# Interface substitutions in a nanobody designed against an Actinomadura scramblase

A loop tryptophan, with its broad indole ring, was the most distinctive residue of the site on the target, a scramblase from Actinomadura. The binder was a 114-residue nanobody. All structures and binding outcomes described here were computed, not measured.

Target sequence: MSALFGTGELLFSDDVFTDWEGAVLARVRRPRQTWRTMFTSGGKLQVVRADETLLFEMPNVDTGGVDEFRVEAADGIPPASVRKRRKLSPLKLEYTVQDDAGTPLGAVKTNPAWSPVEAEGTSGSPVATARLTGGHSWTVDLRANTSPGWDAVMLAMVIIADEMQGELSGMG

Starting nanobody: DVQLQESGGGLVQAGGSLRLSCAASGSISSFSKVGWWRQAPGKEREFVARIDDDGTIKLADSVKGRFTISIDSAENTLALQMNRLKPEDTAVYYCFAYRGILYWGQGTQVTVSS

Co-folded model of the target and the binder:
Amino acid sequence: MSALFGTGELLFSDDVFTDWEGAVLARVRRPRQTWRTMFTSGGKLQVVRADETLLFEMPNVDTGGVDEFRVEAADGIPPASVRKRRKLSPLKLEYTVQDDAGTPLGAVKTNPAWSPVEAEGTSGSPVATARLTGGHSWTVDLRANTSPGWDAVMLAMVIIADEMQGELSGMG
Amino acid sequence: DVQLQESGGGLVQAGGSLRLSCAASGSISSFSKVGWWRQAPGKEREFVARIDDDGTIKLADSVKGRFTISIDSAENTLALQMNRLKPEDTAVYYCFAYRGILYWGQGTQVTVSS
């Protein structure tokens, strides 16, 4: 059972996370380009509940600058830092995850195709998995043994993975 | 890999019935979720019905009382009985099965005329 949603079994498509009955659990709100946002240092993506209550913010991922970022969670969700590990293999991508005190929480692992995306705790035990499916969408499995911040991190990684696929998945 | 094939779609008058079937190349009992989604032209896909591996059945509110989902173990098929069909039920119906990987069928057209 996910700490954020009462279910750990989600689907993602078209910037919307739903349960397996199509009920909206979260939406991605992207920054609008206005003349005012042209003068600020960054737009952020906001991930909100169906009632528009903020869950967390993350950097806008349309630039490919996803080597290091912070999931800036709302009240009641601990923030986390995510950093791409220097890697020695072109077949593996790995990100380390830490809390605000710098305590390791685990890692997120994937590959250049960005599917599957697999999260592990510090002992290597599974935390979450996301997989690209036919129809241009994702299955997301959030395990019940996570901290509240892990759910937010995994949603952020799914959003990143979807952007990195190289084609829009919206025809699902 | 698992292959899913829908059948039973077609044209029916409002108030009529159709029965959709989904044949699987692997055992349907091996999946943690099996069910149906639908998509009307120009609309988002919509959940219809699901059976979980603990026997729990879920139906969308729009079809409760009209649709019944079942597994025929002898035929290794998933079925959707659709009664009292309405024009708004017109869509392509997709069978799905999930076992850590989500498999989709090709879809079968259901058209309900007034």

Numbering is sequential along each chain and follows no antibody scheme. In the starting model, nanobody residues Lys33, Phe96, Tyr98 and Leu102 surrounded target Trp20. Target Glu9 and Glu21 formed salt bridges with nanobody Lys33 and Arg50, respectively, while target Arg131, Thr133 and Thr139 offered a strand surface to CDR3. Each trial made substitutions in the nanobody and was compared with the working design, the best sequence up to that point.

## Trial 1: F96M and L102Q

After F96M and L102Q, the predicted affinity was much lower. Both CDR3 residues had rested against target Trp20, with Leu102 also covering Thr133 and Thr139. The variant could not be placed reliably. Losing an aromatic ring or introducing a polar amide could each have disturbed this nonpolar cluster.

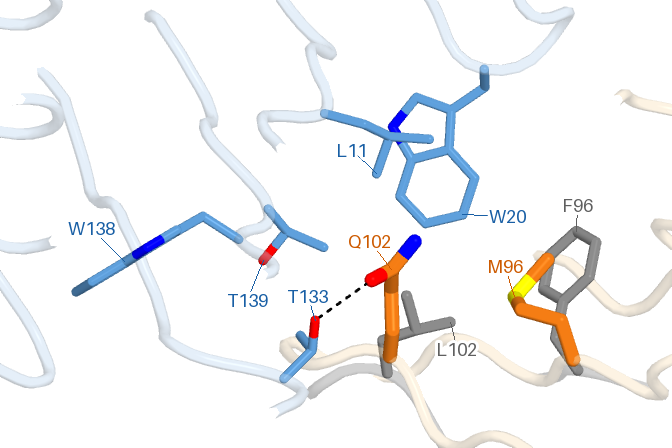
F96M and L102Q near target Trp20, Thr133 and Thr139, with old side chains in gray, new ones in orange and target residues in blue. Dashes in these pictures mark polar contacts in a single prediction; the text goes by what most predictions agree on, which may be fewer bonds.

## Trial 2: L102R

The sequence containing L102R was predicted to bind far more loosely. Leucine's contacts with target Trp20, Thr133 and Thr139 gave way to an uncertain binding mode. A long, charged side chain probably suited the space between an indole and threonine methyl groups poorly.

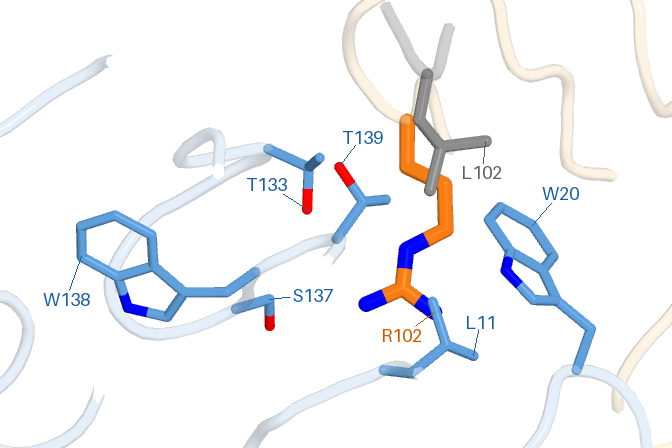
L102R with target Leu11, Trp20, Thr133 and Thr139.

## Trial 3: R50N and F96D

Modelled binding strength for the R50N/F96D variant seemed far below that of the working design. Arg50, in CDR2, had formed a salt bridge with target Glu21 and a hydrogen bond to the Trp20 backbone. Asparagine is shorter and uncharged, and aspartate put a charge where Phe96 had met the indole. No dependable complex emerged, and either change could have been responsible.

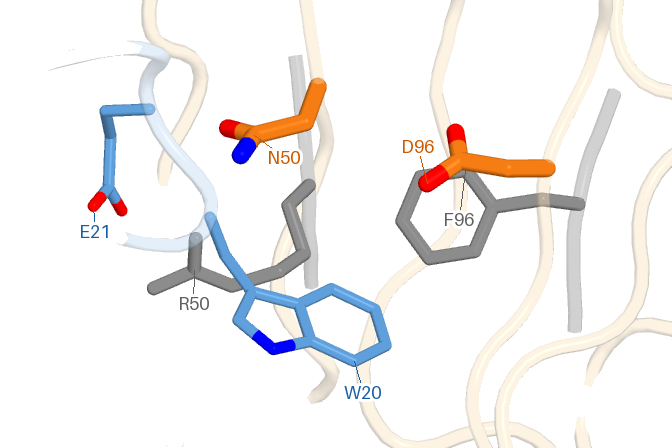
R50N and F96D beside target Trp20 and Glu21.

## Trial 4: L102N

With L102N, the computed affinity fell sharply, and the nanobody's position became uncertain. Asparagine is close to leucine in size but polar. Together with L102R, this suggested that the patch formed by target Trp20, Thr133 and Thr139 called for a hydrophobic partner.

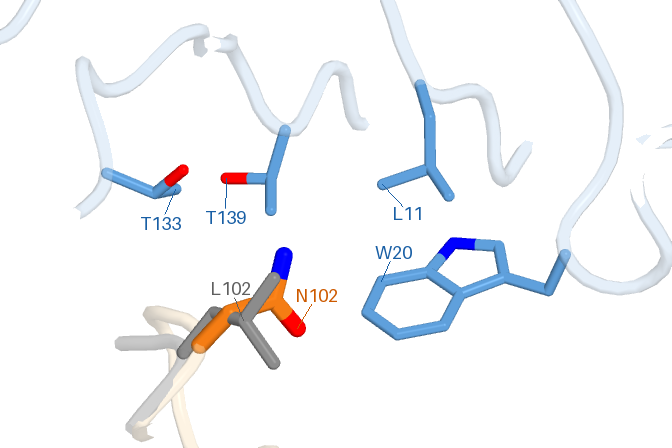
L102N, superposed on the working design's pose, with target Leu11, Trp20, Thr133 and Thr139.

## Trial 5: R50N and F96Q

The sequence carrying R50N and F96Q was expected to bind much less tightly and had no well-defined pose. A neutral amide at position 96 thus did not rescue the pairing. The variant still lacked both the arginine facing target Glu21 and the ring facing Trp20.

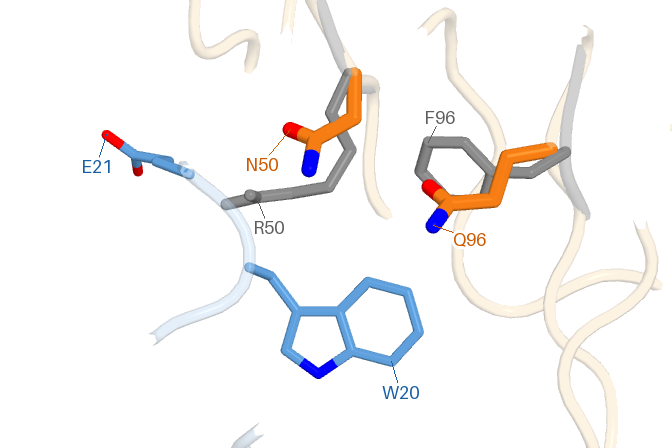
R50N and F96Q, overlaid on the working design's pose, with target Trp20 and Glu21.

## Trial 6: Y98F and G100Q

Predicted binding for the Y98F/G100Q variant was stronger than for the working design, and both CDR3 substitutions were carried forward. Phe98 kept the tyrosine's contacts with target Trp20 and Thr139, so the hydroxyl appeared dispensable. Gly100 had made a backbone hydrogen bond to target Arg131, whereas Gln100 only grazed Arg131 and Thr139. Nanobody Arg45 also lost its hydrogen bond to target Ser137. The contacts did not explain the gain, and neither substitution could be credited alone.

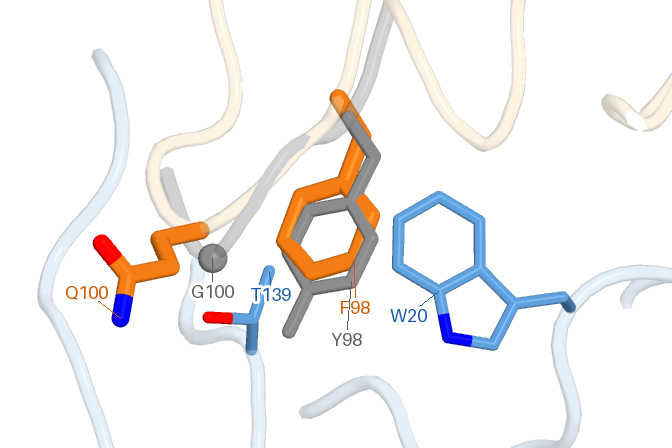
Y98F and G100Q with target Trp20 and Thr139.

## Trial 7: S32R and Q100H

After S32R and Q100H, the predicted affinity was higher, and this variant became the working design. Ser32, in CDR1, had made no persistent contact, but the longer, positive Arg32 formed salt bridges with target Glu9 and Asp141. His100 restored the backbone hydrogen bond to target Arg131. This trial alone could not separate their contributions.

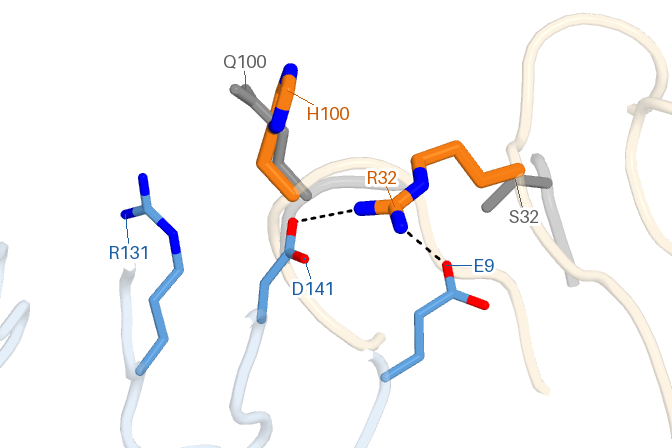
S32R and Q100H with target Glu9, Arg131 and Asp141.

## Trial 8: F96W

The sequence containing F96W was predicted to bind far more loosely. Trp96 still lay against target Trp20, but contacts elsewhere disappeared: nanobody Trp37 left target Leu11, Arg50 lost its hydrogen bond to the Trp20 backbone, and His100 lost its bond to target Arg131. The larger ring may have pushed the surrounding interface out of register.

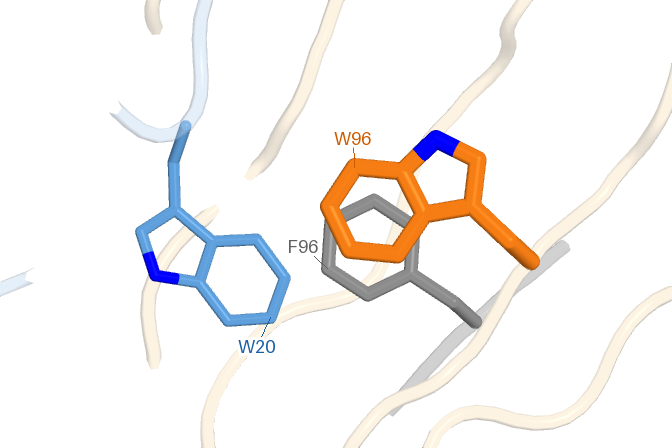
F96W against target Trp20.

## Trial 9: F98S and H100Y

Computed binding strength for the F98S/H100Y variant was far below the working design's, and no trustworthy pose was obtained. Serine removed the ring that had spanned target Trp20 and Thr139, while tyrosine added bulk where His100 had bonded to Arg131. Lost nonpolar contact was a plausible cause, although the substitutions were not tested separately.

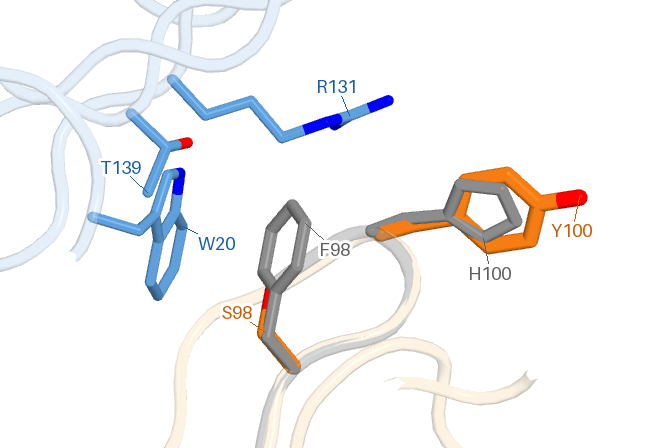
F98S and H100Y, superposed on the working design's pose, with target Trp20, Arg131 and Thr139.

## Trial 10: I101W and L102T

Following I101W and L102T, the expected affinity dropped steeply, leaving the complex poorly defined. Ile101, in CDR3, had only brushed target Arg131, whereas Leu102 had been seated against Trp20, Thr133 and Thr139. The smaller, more polar threonine fitted the pattern of earlier losses at position 102, but the bulky tryptophan may also have contributed.

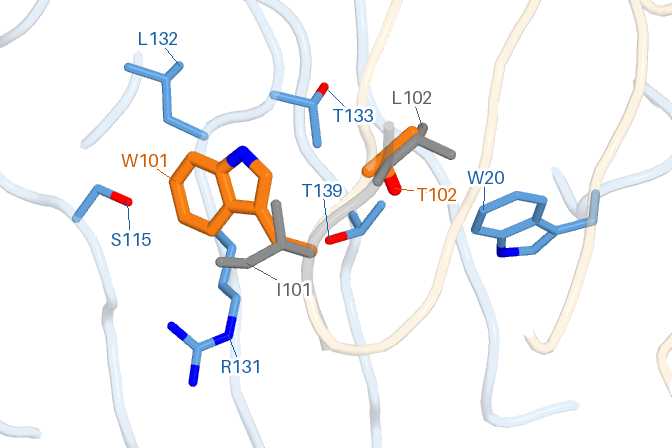
I101W and L102T with target Trp20, Arg131, Thr133 and Thr139.

## Trial 11: H100Q

The sequence containing H100Q was predicted to bind more tightly and became the working design. Histidine's backbone hydrogen bond to target Arg131 was replaced by faint contact with Arg131 and Thr139, so the contacts offered no clear reason for the gain. The variant differed from that of trial 6 only by S32R, however, which identified the arginine as beneficial, presumably through pairing with target Glu9.

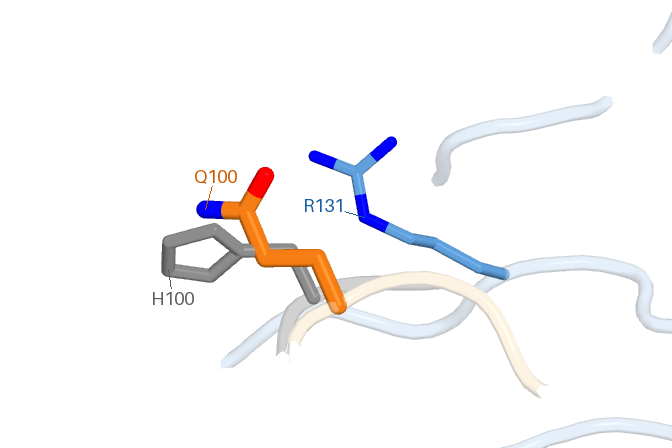
H100Q beside target Arg131.

## Trial 12: R50Y

Modelled binding for the R50Y variant seemed weaker than for the working design. Tyr50 leaned on target Trp20 and Glu21 but reproduced neither arginine's backbone hydrogen bond nor its salt bridge. Nanobody Arg32 gained contact with target Arg143. Aromatic contact apparently made up only partly, if at all, for the lost polar interactions.

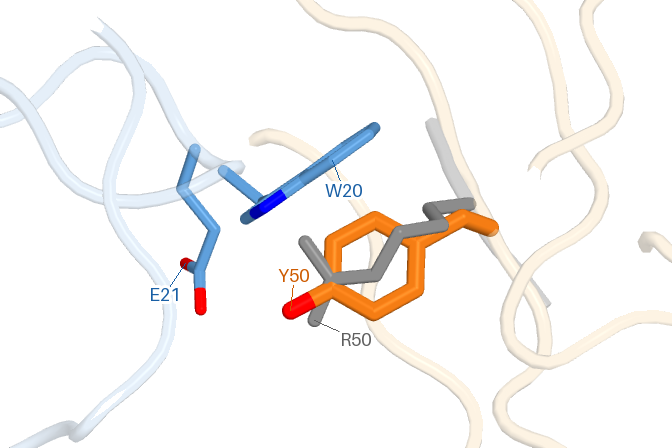
R50Y with target Trp20 and Glu21.

## Trial 13: R50Y and F96M

After R50Y and F96M, the predicted affinity was much lower. Tyr50 and Met96 both touched target Trp20, but Arg50's polar bonds were gone. Nanobody Leu102 lost target Thr139, Gln100 settled against target Arg131, and nanobody Asp52 approached the like-charged target Glu9. The decline exceeded that for R50Y alone, suggesting that flexible methionine was a poor replacement for the flat phenyl ring.

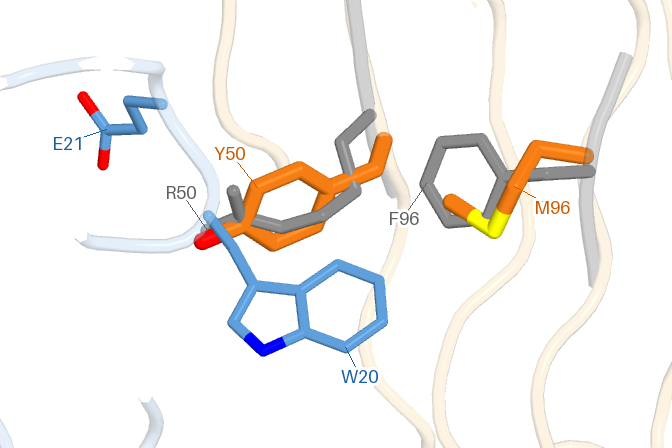
R50Y and F96M with target Trp20 and Glu21.

## Trial 14: R32F and L102R

The sequence with R32F and L102R was expected to bind far less tightly and could not be positioned with confidence. Arg32 had paired with target Glu9, despite lying near the positive Arg143, and phenylalanine could not form that salt bridge. Leu102 had supplied its nonpolar contacts and a backbone hydrogen bond to target Thr133. Because L102R alone had caused a large predicted loss, the effect of R32F remained unclear.

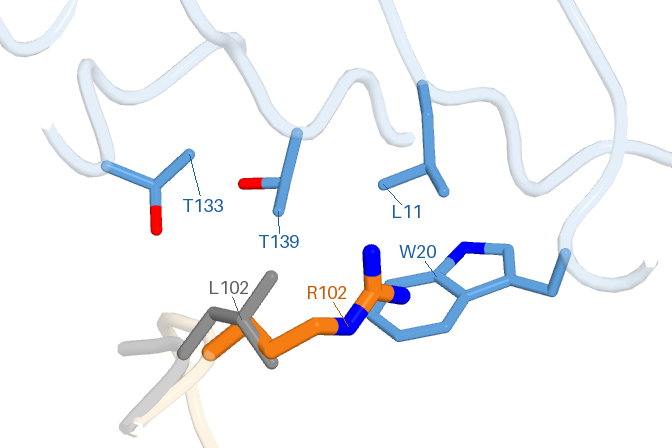
L102R, overlaid on the working design's pose, with target Leu11, Trp20, Thr133 and Thr139.

## Trial 15: F96L and L102K

Predicted binding strength for the F96L/L102K variant lay far below the working design's, with no reliable binding mode. Leu96 retained hydrophobicity but offered no ring to target Trp20, and lysine brought a charge to the Trp20, Thr133 and Thr139 patch. The result resembled that for L102R and said little about Leu96 itself.

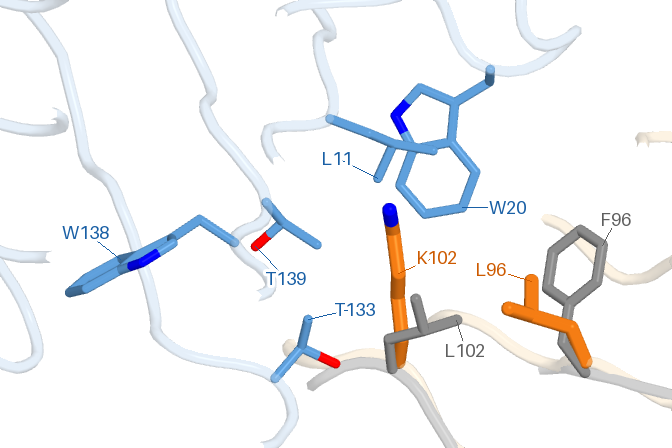
F96L and L102K, superposed on the working design's pose, with target Trp20, Thr133 and Thr139.

## Trial 16: R50Y and K58R

With R50Y and K58R, the computed affinity was lower. Tyr50 again traded polar bonds for simple contact with target Trp20 and Glu21, and nanobody Arg32 again met target Arg143. In CDR2, Lys58 had lain alongside Glu21, and Arg58 added a salt bridge to it. Supplying the charge pair from this position did not recover the loss, perhaps because the hydrogen bond to the Trp20 backbone was still missing.

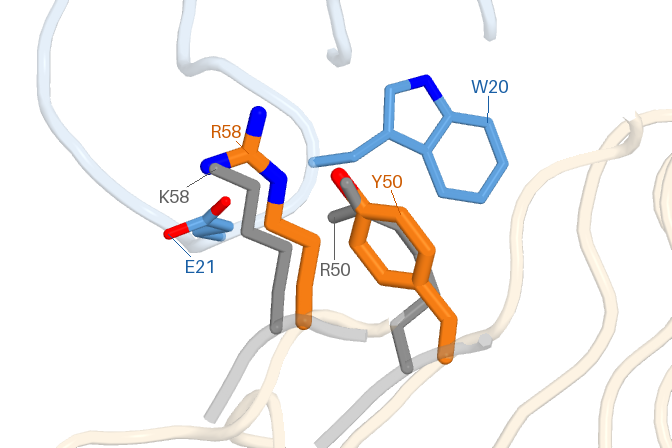
R50Y and K58R with target Trp20 and Glu21.

## Trial 17: F96E

The sequence containing F96E was predicted to bind much more loosely, and its placement was uncertain. Phenylalanine had rested on target Trp20. A carboxylate there would probably give up water without gaining a charged partner, while also sacrificing the ring contact.

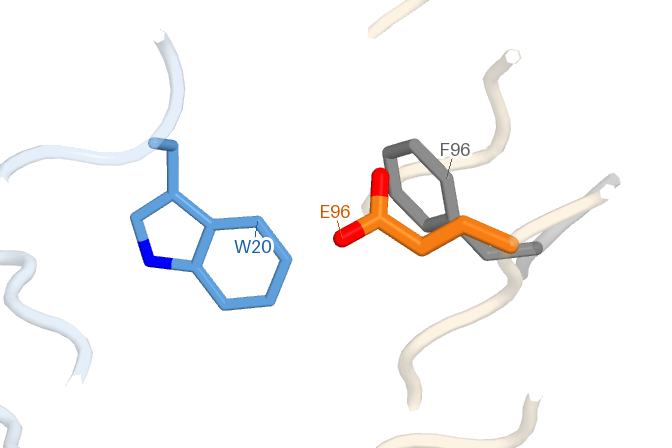
F96E next to target Trp20.

## Trial 18: K33R and F96Y

Modelled binding for the K33R/F96Y variant seemed much weaker than for the working design. In CDR1, Arg33 preserved lysine's salt bridge with target Glu9 and its contact with Trp20. Tyr96 also stayed against Trp20, and framework Trp37 gained contact with target Gly22. These contacts did not account for the loss, which could not be assigned to either substitution.

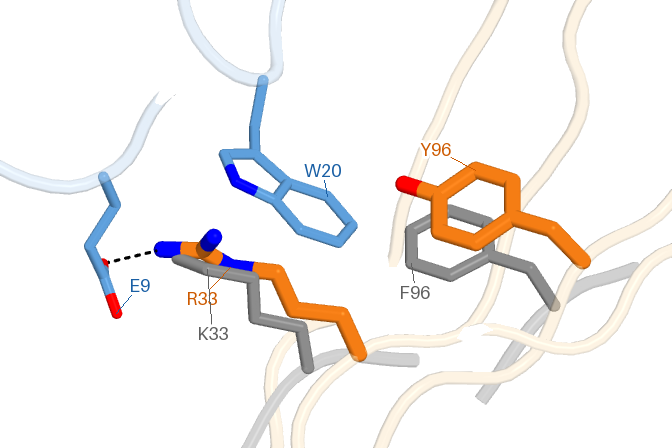
K33R and F96Y with target Glu9 and Trp20.

## The final design and the target's preferences

The best design was that of trial 11, carrying S32R, Y98F and G100Q. It was predicted to bind far more strongly than the starting nanobody, with moderate confidence in the modelled interface.

Final sequence: DVQLQESGGGLVQAGGSLRLSCAASGSISSFRKVGWWRQAPGKEREFVARIDDDGTIKLADSVKGRFTISIDSAENTLALQMNRLKPEDTAVYYCFAFRQILYWGQGTQVTVSS

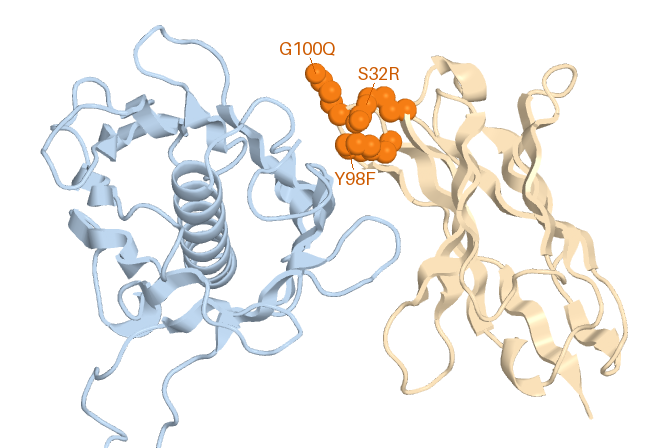
The final complex, with the target in pale blue, the nanobody in pale orange and side chains differing from the start as orange spheres.

The predictions favored a closely fitted hydrophobic cluster around target Trp20, formed by nanobody Phe96, Phe98 and Leu102 and extending over target Thr133 and Thr139. Position 96 did best with phenylalanine, position 98 with an aromatic ring, and position 102 with leucine.

Around this cluster, they favored positive side chains facing the target's acids: Arg32 and Lys33 at Glu9, and Arg50 at Glu21, where it also bonded to the Trp20 backbone. Nanobody Phe47 and Lys58 flanked Glu21, and Trp37 covered target Leu11, although none was varied alone. At position 100, glutamine was preferred to histidine despite its minimal contact.

The predictions argued against polar or charged residues at position 102, a charge or a larger ring at position 96, and replacement of Arg50, even when another arginine paired with target Glu21.